# Shaping a minibinder against rice thioredoxin-like protein Clot

The target was Clot, a thioredoxin-like protein from Oryza sativa subsp. japonica.

Target sequence: MTVEKVDATVADFDAHFDKLFAAGDDAEGKVKLLLFLADRDASSNQTWCPDCNVAEPVIYDRVEAAAKGKEKDVVLLRAYVGDKPTWRDPAHPWRADPRFRLTGVPTLIRWENGAAAARLGDDEAHLADKVDAVVNAAN

Starting minibinder, 68 residues: QNFWERLDRLWEEFYRLRSRMRRGATPEERRRFEEVKRELRRLVRENRRYIGEERYQLGIAVLDSPGQ

The predicted pose of the binder on its target:
């Protein structure tokens, strides 16, 4: 498999993140990506955030293209921030979290050597060339 | 095409100005942002068939969003 997608909520994120993104050796060229998204509306198959709905198909298309054209596995951890009231609370745990300090969704982060090596915010995550640059960056 | 290039350029400007609004924009940038939003709404509405219903609805939803 060339792309492993894992979904997380605020409640179980740390368990998934610690398992998949452990600090240390990722010199084998595995690409580790965090994608923070608005929760999906059960009735519409879309998130409550229009920017996320625009960006998701672009991000997945470019991730799949990179995995197909490269000799690298990709881990994509999709982290759902909660419903709109939960996300808009200034006390949201990922807004304060010094690893991420989120200000918006979608946010795409490439994780390398225990830190965010590259980031696209909600104004850039829909841009295919920018996604390519994040996903295809040399380790 | 000229239409798709203009649409792409306006969307790029929209996102750039929206980012400026969040960090502190000049009065000229605020005025331009409103102008770009108005132009984008007009362009997507007038060309709804060319861009397709799904892209139209996504675009309008982004333009009408108050933000994060």
């Amino acid at each position: 498999m060339t792309v492993e997608k894992v979904d997380a909520t605020v409640a179980d994120f740390d368990a998934h993140f610690d398992k998949l993104f452990a600090a240390g050796d990722d010199a084998e060229g595995k690409v580790k990506l965090l994608l923070f998204l608005a929760d999906r509306d059960a009735s519409s198959n879309q998130t409550w955030c229009p920017d996320c709905n625009v960006a998701e198909p672009v991000i997945y298309d470019r991730v799949e293209a990179a995995a197909k054209g490269k000799e690298k596995d990709v881990v994509l951890l999709r982290a759902y921030v909660g419903d709109k009231p939960t996300w808009r609370d200034p006390a949201h745990p990922w807004r304060a979290d010094p690893r991420f300090r989120l200000t918006g969704v979608p946010t795409l982060i490439r994780w390398e050597n225990g830190a965010a090596a590259a980031r696209l915010g909600d104004d850039e995550a829909h841009l295919a060339d920018k996604v390519d640059a994040v996903v295809n960056a040399a380790n | 095409q000229n239409f798709w290039e203009r649409l792409d350029r306006l969307w790029e400007e929209f996102y750039r100005l929206r980012s400026r609004m969040r960090r502190g924009a000049t009065p000229e940038e605020r005025r331009r942002f409103e102008e770009v939003k108005r132009e984008l709404r007009r362009l997507v509405r007038e060309n709804r068939r060319y861009i397709g219903e799904e892209r139209y609805q996504l675009g309008i939803a982004v333009l009408d969003s108050p933000g994060q």

The site on Clot combined helical residues, including Pro50, Asp51, Val54 and Arg88, with loop residues such as Cys49, Gly104, Val105, Asp122, Asp123, His126 and Leu127. All structures and binding changes described here were computed with a model, and none was measured. Each candidate was made from the best design so far, called the baseline, and compared with it.

## 1. Y15Q/Q68Y

The Y15Q/Q68Y candidate ranked worse than the starting design. It exchanged a ring for an amide in binder helix 1 and did the reverse at the C-terminus. Neither design could be placed reliably on Clot, so contacts could not explain the difference. The starting design remained the baseline.

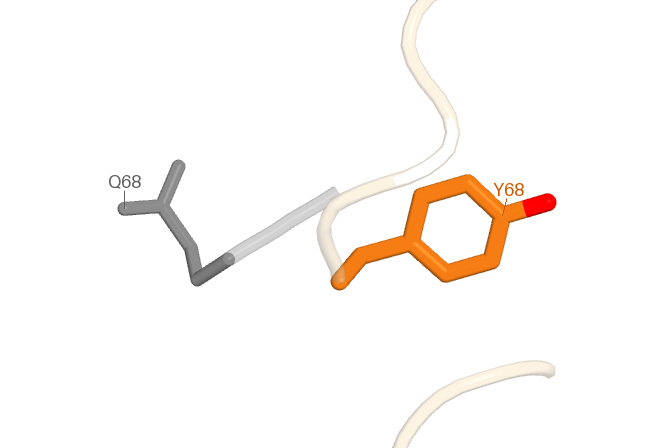
Q68Y, with the old binder laid onto the new pose, the old side chain gray and the new one orange; target residues, blue in other close-ups, are too distant to be drawn. Each close-up shows one of several predicted models, with close polar atoms joined by dashes; the text counts only contacts that most of the models share.

## 2. L58I/S65Y

L58I/S65Y was predicted to improve binding greatly and became the baseline. A defined binding mode emerged: Tyr65, in the binder's terminal loop, lay against target Cys49, Pro50 and Asp51 and hydrogen-bonded to Arg88. Ile58, in helix 3, only grazed target Gln46 and Val54. Tyrosine offers a broad packing surface that serine lacks, a plausible advantage, although neither mutation was tested alone.

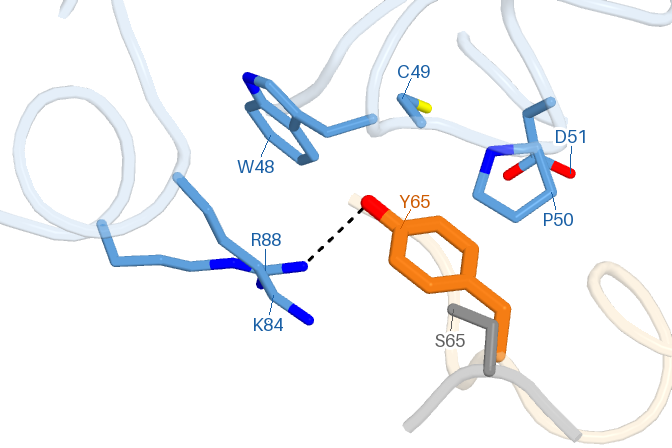
S65Y beside target Cys49, Pro50, Asp51 and Arg88.

## 3. Y15R/S19R

With Y15R/S19R, the binder underperformed severely in silico. In the baseline's helix 1, Tyr15 had rested on target His126 and Ser19 on Asp123. Arginines might seem suited to this acidic neighborhood, yet the candidate had no dependable placement, and the pair was discarded.

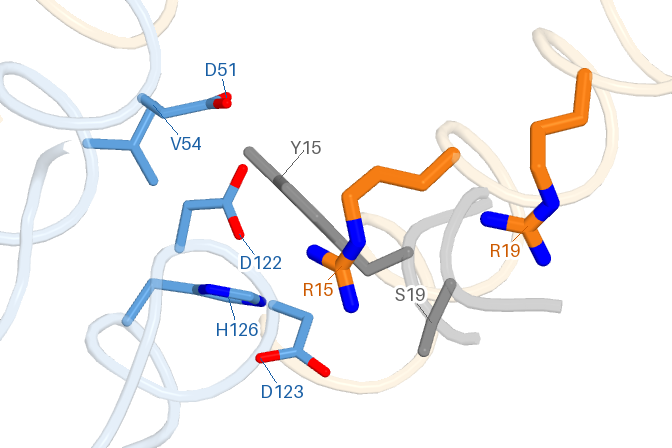
Y15R/S19R with target Asp51, Asp122, Asp123 and His126.

## 4. W11L/S19R/G59V

W11L/S19R/G59V ranked slightly better and was carried forward. Leu11 met target His126, whereas the larger tryptophan had made no lasting contact. Arg19 turned serine's simple contact with target Asp123 into a salt bridge, while position 59 in helix 3 stayed out of the interface.

Elsewhere, binder Glu12 reached target Leu127, and binder Tyr15 added contacts with Asp51 and Asp123. However, binder Arg22 lost its salt bridge to Asp122, and Gln68 lost backbone hydrogen bonds to target Trp87 and Asp122. This trade may explain why the gain was small.

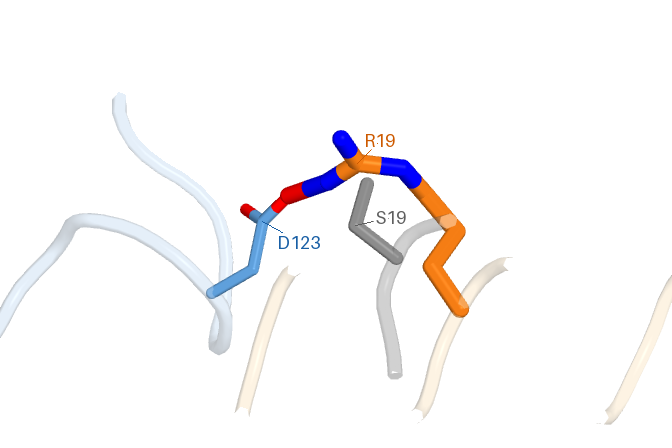
S19R and target Asp123.

## 5. Y15R/R18N/Q68V

The Y15R/R18N/Q68V candidate was expected to be a much weaker binder and was dropped. Tyr15 had hydrogen-bonded to target Asp51 while touching Asp123 and His126, and Arg18 had formed salt bridges with Asp51 and Asp122. Terminal Gln68 had only skimmed the target. No credible binding mode remained. Removing the charge at position 18 could have contributed, but its effect was not isolated.

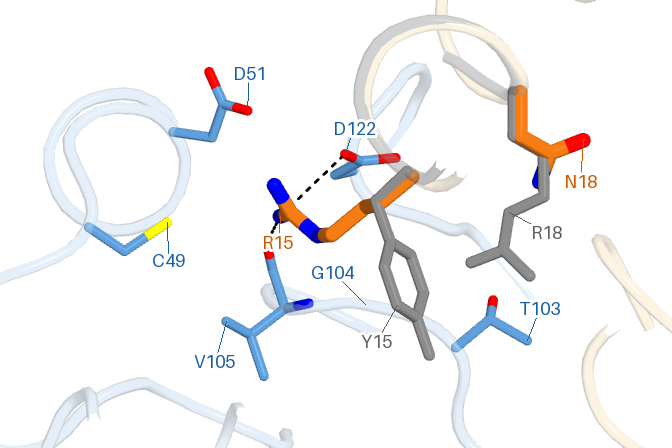
Y15R/R18N, with the old binder laid onto the new pose, near target Cys49, Asp51, Val105 and Asp122.

## 6. Y15R

On its own, Y15R ranked far worse and was not kept. Replacing the tyrosine that lay among target Asp51, Asp123 and His126 was enough to leave the binder's placement uncertain. This mutation could therefore account for candidates 3 and 5 as well. Arginine's broad guanidinium group may have fitted this spot poorly despite its complementary charge.

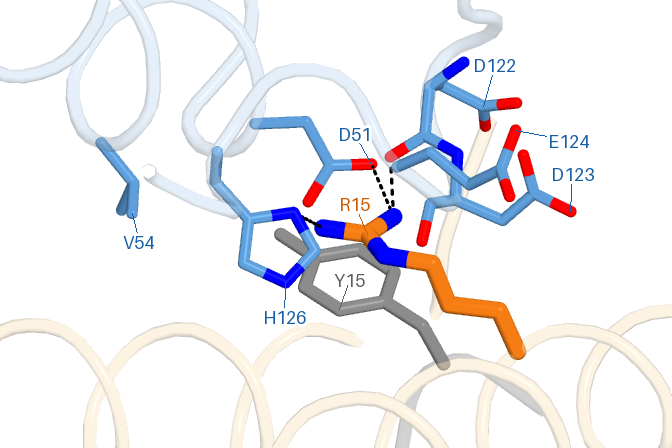
Y15R among target Asp51, Asp122, Asp123 and His126.

## 7. E13I/V62M

E13I/V62M was predicted to impair binding sharply, so the baseline stood. Position 13 in helix 1 had no persistent partner before or after. In helix 3, Val62 had covered target Pro50, Asp51 and Val54, and methionine kept only Pro50 and Val54. New contacts elsewhere, including a hydrogen bond from binder Glu54 to target Gln46, did not compensate. Compact valine may suit this patch better, though E13I could share responsibility.

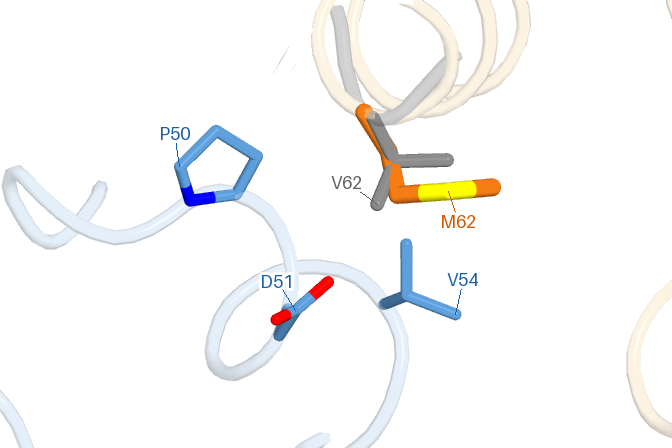
V62M beside target Pro50, Asp51 and Val54.

## 8. E12S/V44F

The E12S/V44F pair underperformed by a wide margin in silico and was set aside. Glu12 had leaned on target Leu127, whereas the shorter serine only brushed His126. Position 44 in helix 2 engaged the target in neither design. Binder Val62 also lost contact with target Asp51, while binder Glu54 gained a hydrogen bond to Asn45. Lost reach at position 12 or crowding within the binder by phenylalanine might have been responsible.

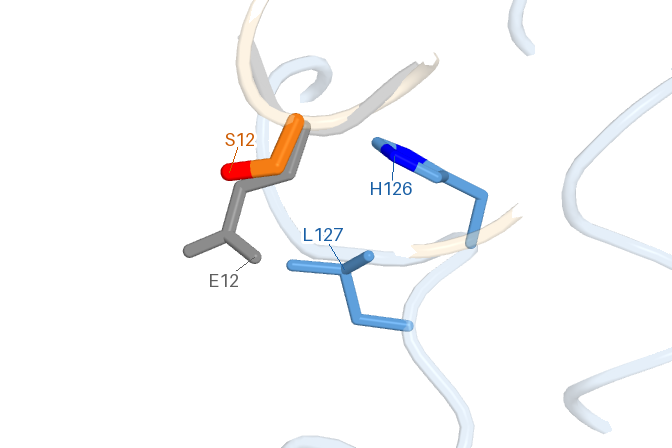
E12S with target His126 and Leu127.

## 9. R32E

R32E left predicted binding essentially unchanged and was not adopted. Neither residue at this helix 2 position made sustained contact with Clot, which probably explains why even a charge reversal was tolerated.

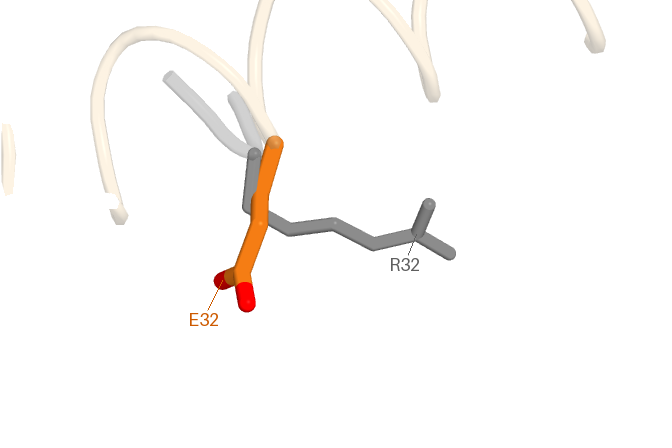
R32E, with no target residue near enough to be drawn.

## 10. Y15S/R19Y/Q68W

Y15S/R19Y/Q68W ranked far below the baseline and was rejected. It removed the ring that contacted target Asp51, Asp123 and His126, took away the charge that paired with Asp123, and enlarged the loosely held terminal residue. The resulting complex was too uncertain to interpret, and the loss could not be assigned to one mutation.

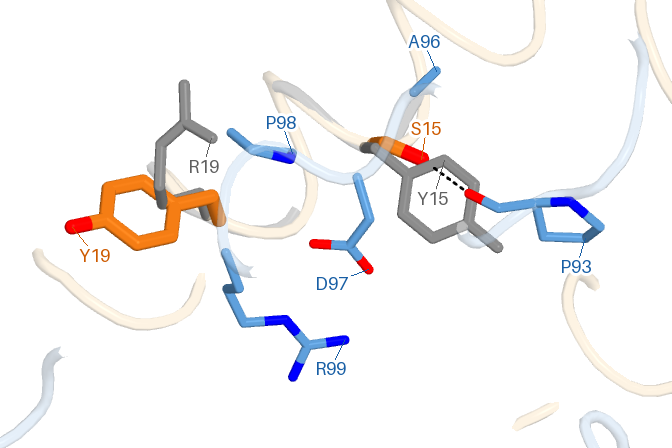
Y15S/R19Y, with the old binder laid onto the new pose, near target Pro93, Ala96, Asp97, Pro98 and Arg99.

## 11. Q68D

Q68D performed about as well as the baseline in silico. Where glutamine had made glancing contacts, Asp68 met target Trp48, formed a backbone hydrogen bond to Trp87 and made a salt bridge with Arg88. Binder Arg22 also regained its bridge to target Asp122. These additions brought no net benefit, perhaps because polar groups must give up water to pair. Gln68 was retained.

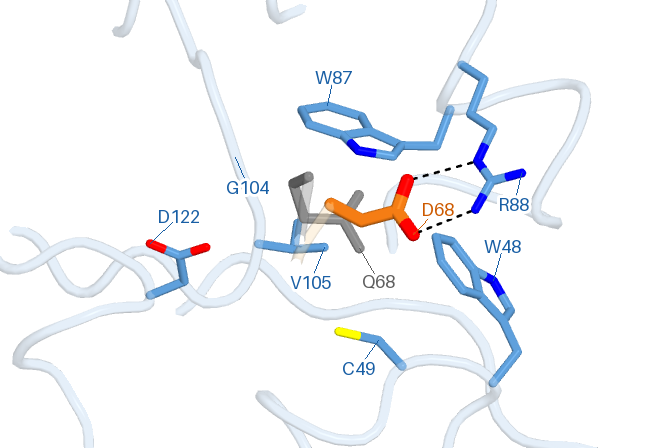
Q68D near target Trp48, Trp87, Arg88 and Asp122.

## 12. G67H

G67H was expected to give a far weaker binder. Gly67, in the terminal loop, had only lightly touched target Asp51 and Arg88, yet with histidine the binder had no trustworthy placement. The loop may depend on glycine's small size or backbone freedom, and the glycine stayed.

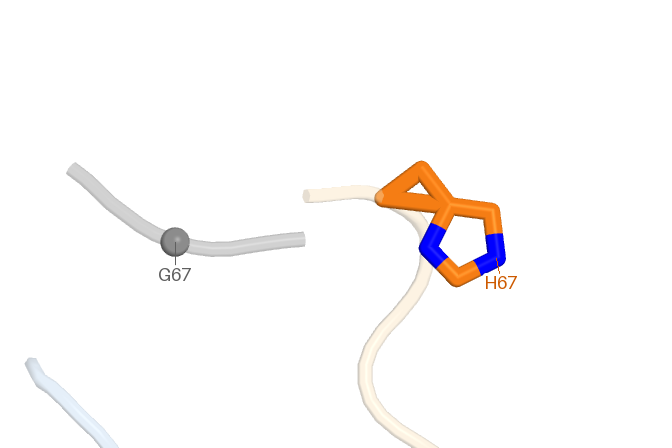
G67H, with the old binder laid onto the new pose and no target residue close enough to be drawn.

## 13. R6I/E35R/E53D

R6I/E35R/E53D slightly outperformed the baseline in silico and replaced it. The mutations lay in helices 1, 2 and 3, respectively, and none of these positions held a stable contact with Clot before or after. The contacts did not explain this small gain.

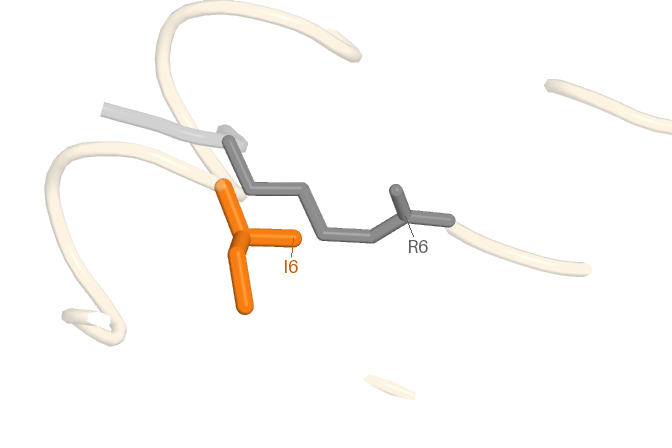
R6I, with no target residue within drawing distance.

## 14. E12S/I60A

E12S/I60A ranked about level with the baseline and was not carried forward. Ser12 merely grazed target His126 and Leu127, giving up glutamate's firmer contact with Leu127, and position 60 in helix 3 remained outside the interface. Binder Leu11 gained packing against target His126 relative to this baseline, possibly offsetting the loss. Serine at position 12 was thus tolerable in at least one setting.

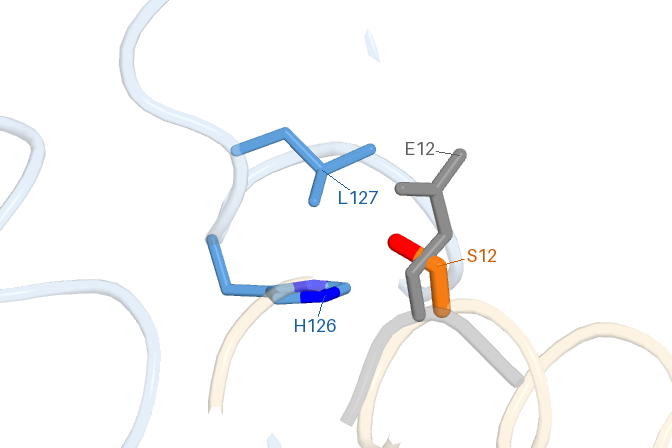
E12S beside target His126 and Leu127.

## 15. E12S/V36L

E12S/V36L was predicted to impair binding, leaving the baseline in place. Position 12 again loosened its hold on target Leu127, and position 36 in helix 2 had no regular target partner. Binder Val62 lost contact with Asp51, and Tyr65 lost its hydrogen bond to target Arg88, although binder Asp8, Gly67 and Gln68 gained contacts. Because the E12S candidates ranged from neutral to much worse, the accompanying mutations probably mattered.

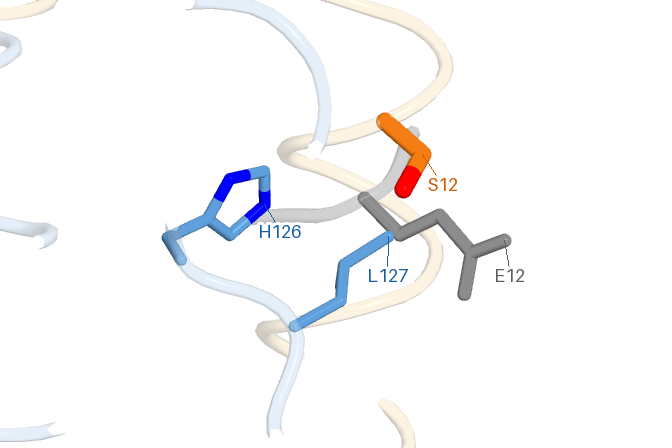
E12S shown against target His126 and Leu127.

## 16. Y15K

The Y15K candidate was expected to be a stronger binder and became the baseline. Lys15 gave up tyrosine's interactions with target Asp51 but still lay along Asp123 and His126, adding hydrogen bonds to His126 and the backbone of Asp122. Binder Asp8 also settled against target His126 and Leu127, with a backbone hydrogen bond to His126. Binder Val62 lost its Asp51 contact, and Tyr65 its hydrogen bond to target Arg88.

The contrast with Y15R suggested that charge alone was insufficient. Lysine's slender chain and compact amino group may have reached acceptors that arginine's wider tip could not engage.

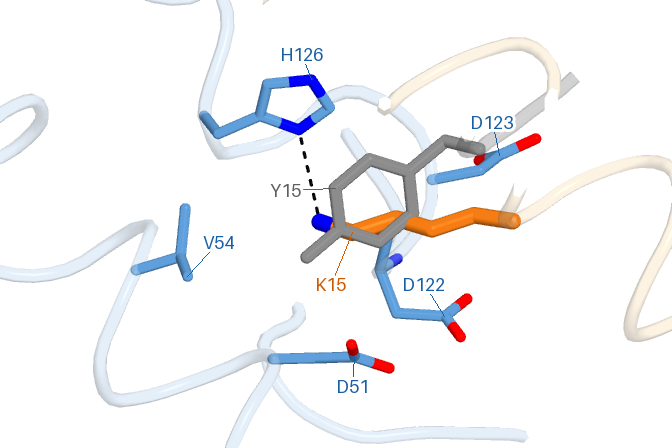
Y15K among target Asp51, Asp122, Asp123 and His126.

## 17. D8E/K15F/I58L

D8E/K15F/I58L underperformed in silico and was dropped. Phe15 preserved packing with target Asp123 and His126 but could not supply lysine's hydrogen bonds. Glu8 kept target Leu127, lost His126 and approached the similarly charged Asp129. Leu58 touched target Asn53 and Val54, just as isoleucine had. Binder Leu11 and Glu12 also lost their packing, while Gln68 gained some against target Trp87 and Arg88. Together, the changes pointed to a poorer fit along helix 1.

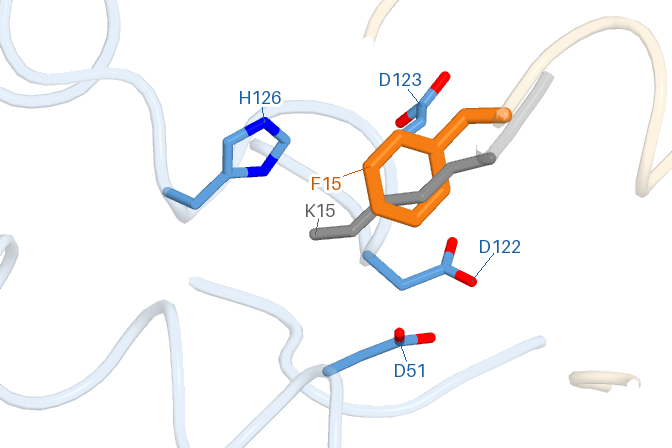
K15F with target Asp51, Asp122, Asp123 and His126.

## 18. E12R/K15R/V62M

E12R/K15R/V62M ranked far worse and was not kept. Glu12 had touched target Leu127 near the acidic Glu124, so arginine might have relieved a repulsion. But the candidate also replaced the hydrogen-bonding Lys15 and the Val62 that sat on target Pro50 and Val54, and no reliable complex emerged. Arg15 and Met62 had both appeared in poorly ranked candidates, leaving the effect of E12R unknown.

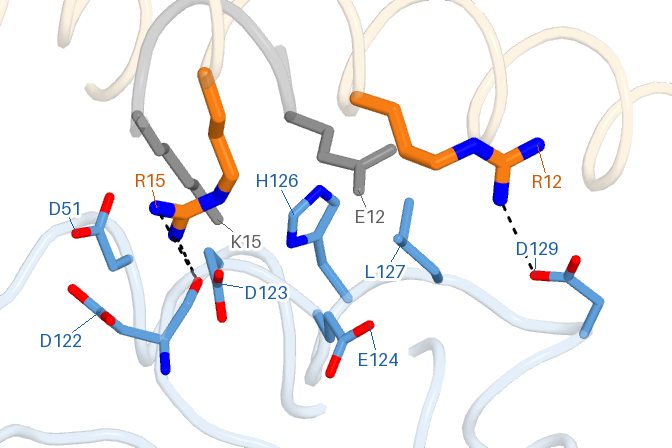
K15R/E12R near target Asp122, Asp123, Glu124, His126 and Leu127.

## The final design and what Clot favors

Candidate 16 was the best overall, ranking far better than the start with a confidently predicted interface. It carried R6I/W11L/Y15K/S19R/E35R/E53D/L58I/G59V/S65Y.

Final sequence: QNFWEILDRLLEEFKRLRRRMRRGATPEERRRFERVKRELRRLVRENRRYIGDERYQIVIAVLDYPGQ

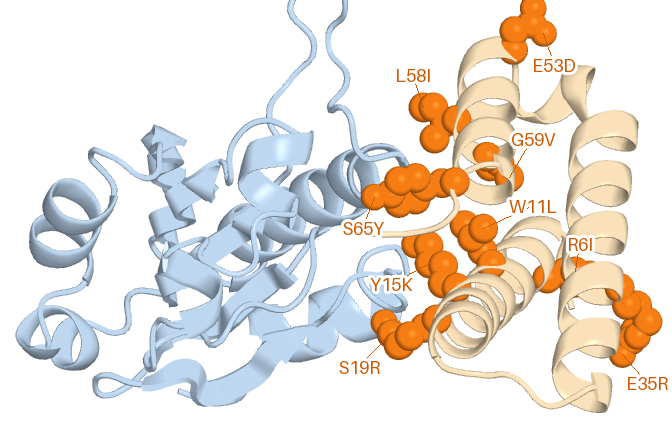
The final complex, with the target pale blue, the binder pale orange and side chains that differ from the start as orange spheres.

Along binder helix 1, the predictions favored positive side chains facing Clot's acidic residues. Arg16 paired with target Asp123 and Glu124, Arg18 with Asp51, and Arg19 with Asp122 and Asp123. Position 15 did best with lysine, which both packed and donated hydrogen bonds, and Y15K was the only improvement traced to a single mutation. Binder Asp8, Leu11 and Glu12 covered target His126 and Leu127.

On the patch around target Pro50 and Val54, the favored design presented compact nonpolar residues from helix 3, namely Ile58, Ala61 and Val62, followed by the aromatic Tyr65 over target Cys49, Pro50 and Asp51. Binder Gly67 and Gln68 made backbone hydrogen bonds to target Arg88, with Gln68 also reaching Gly104 and Val105.

The predictions argued most clearly against arginine at binder position 15 and histidine at 67. Less directly, they discouraged methionine at 62, removal of the arginines at 18 and 19, and larger residues at 36 and 44. Overall, they favored a binder whose charges complement Clot's acidic loop, with side chains shaped to fit it and close nonpolar packing alongside.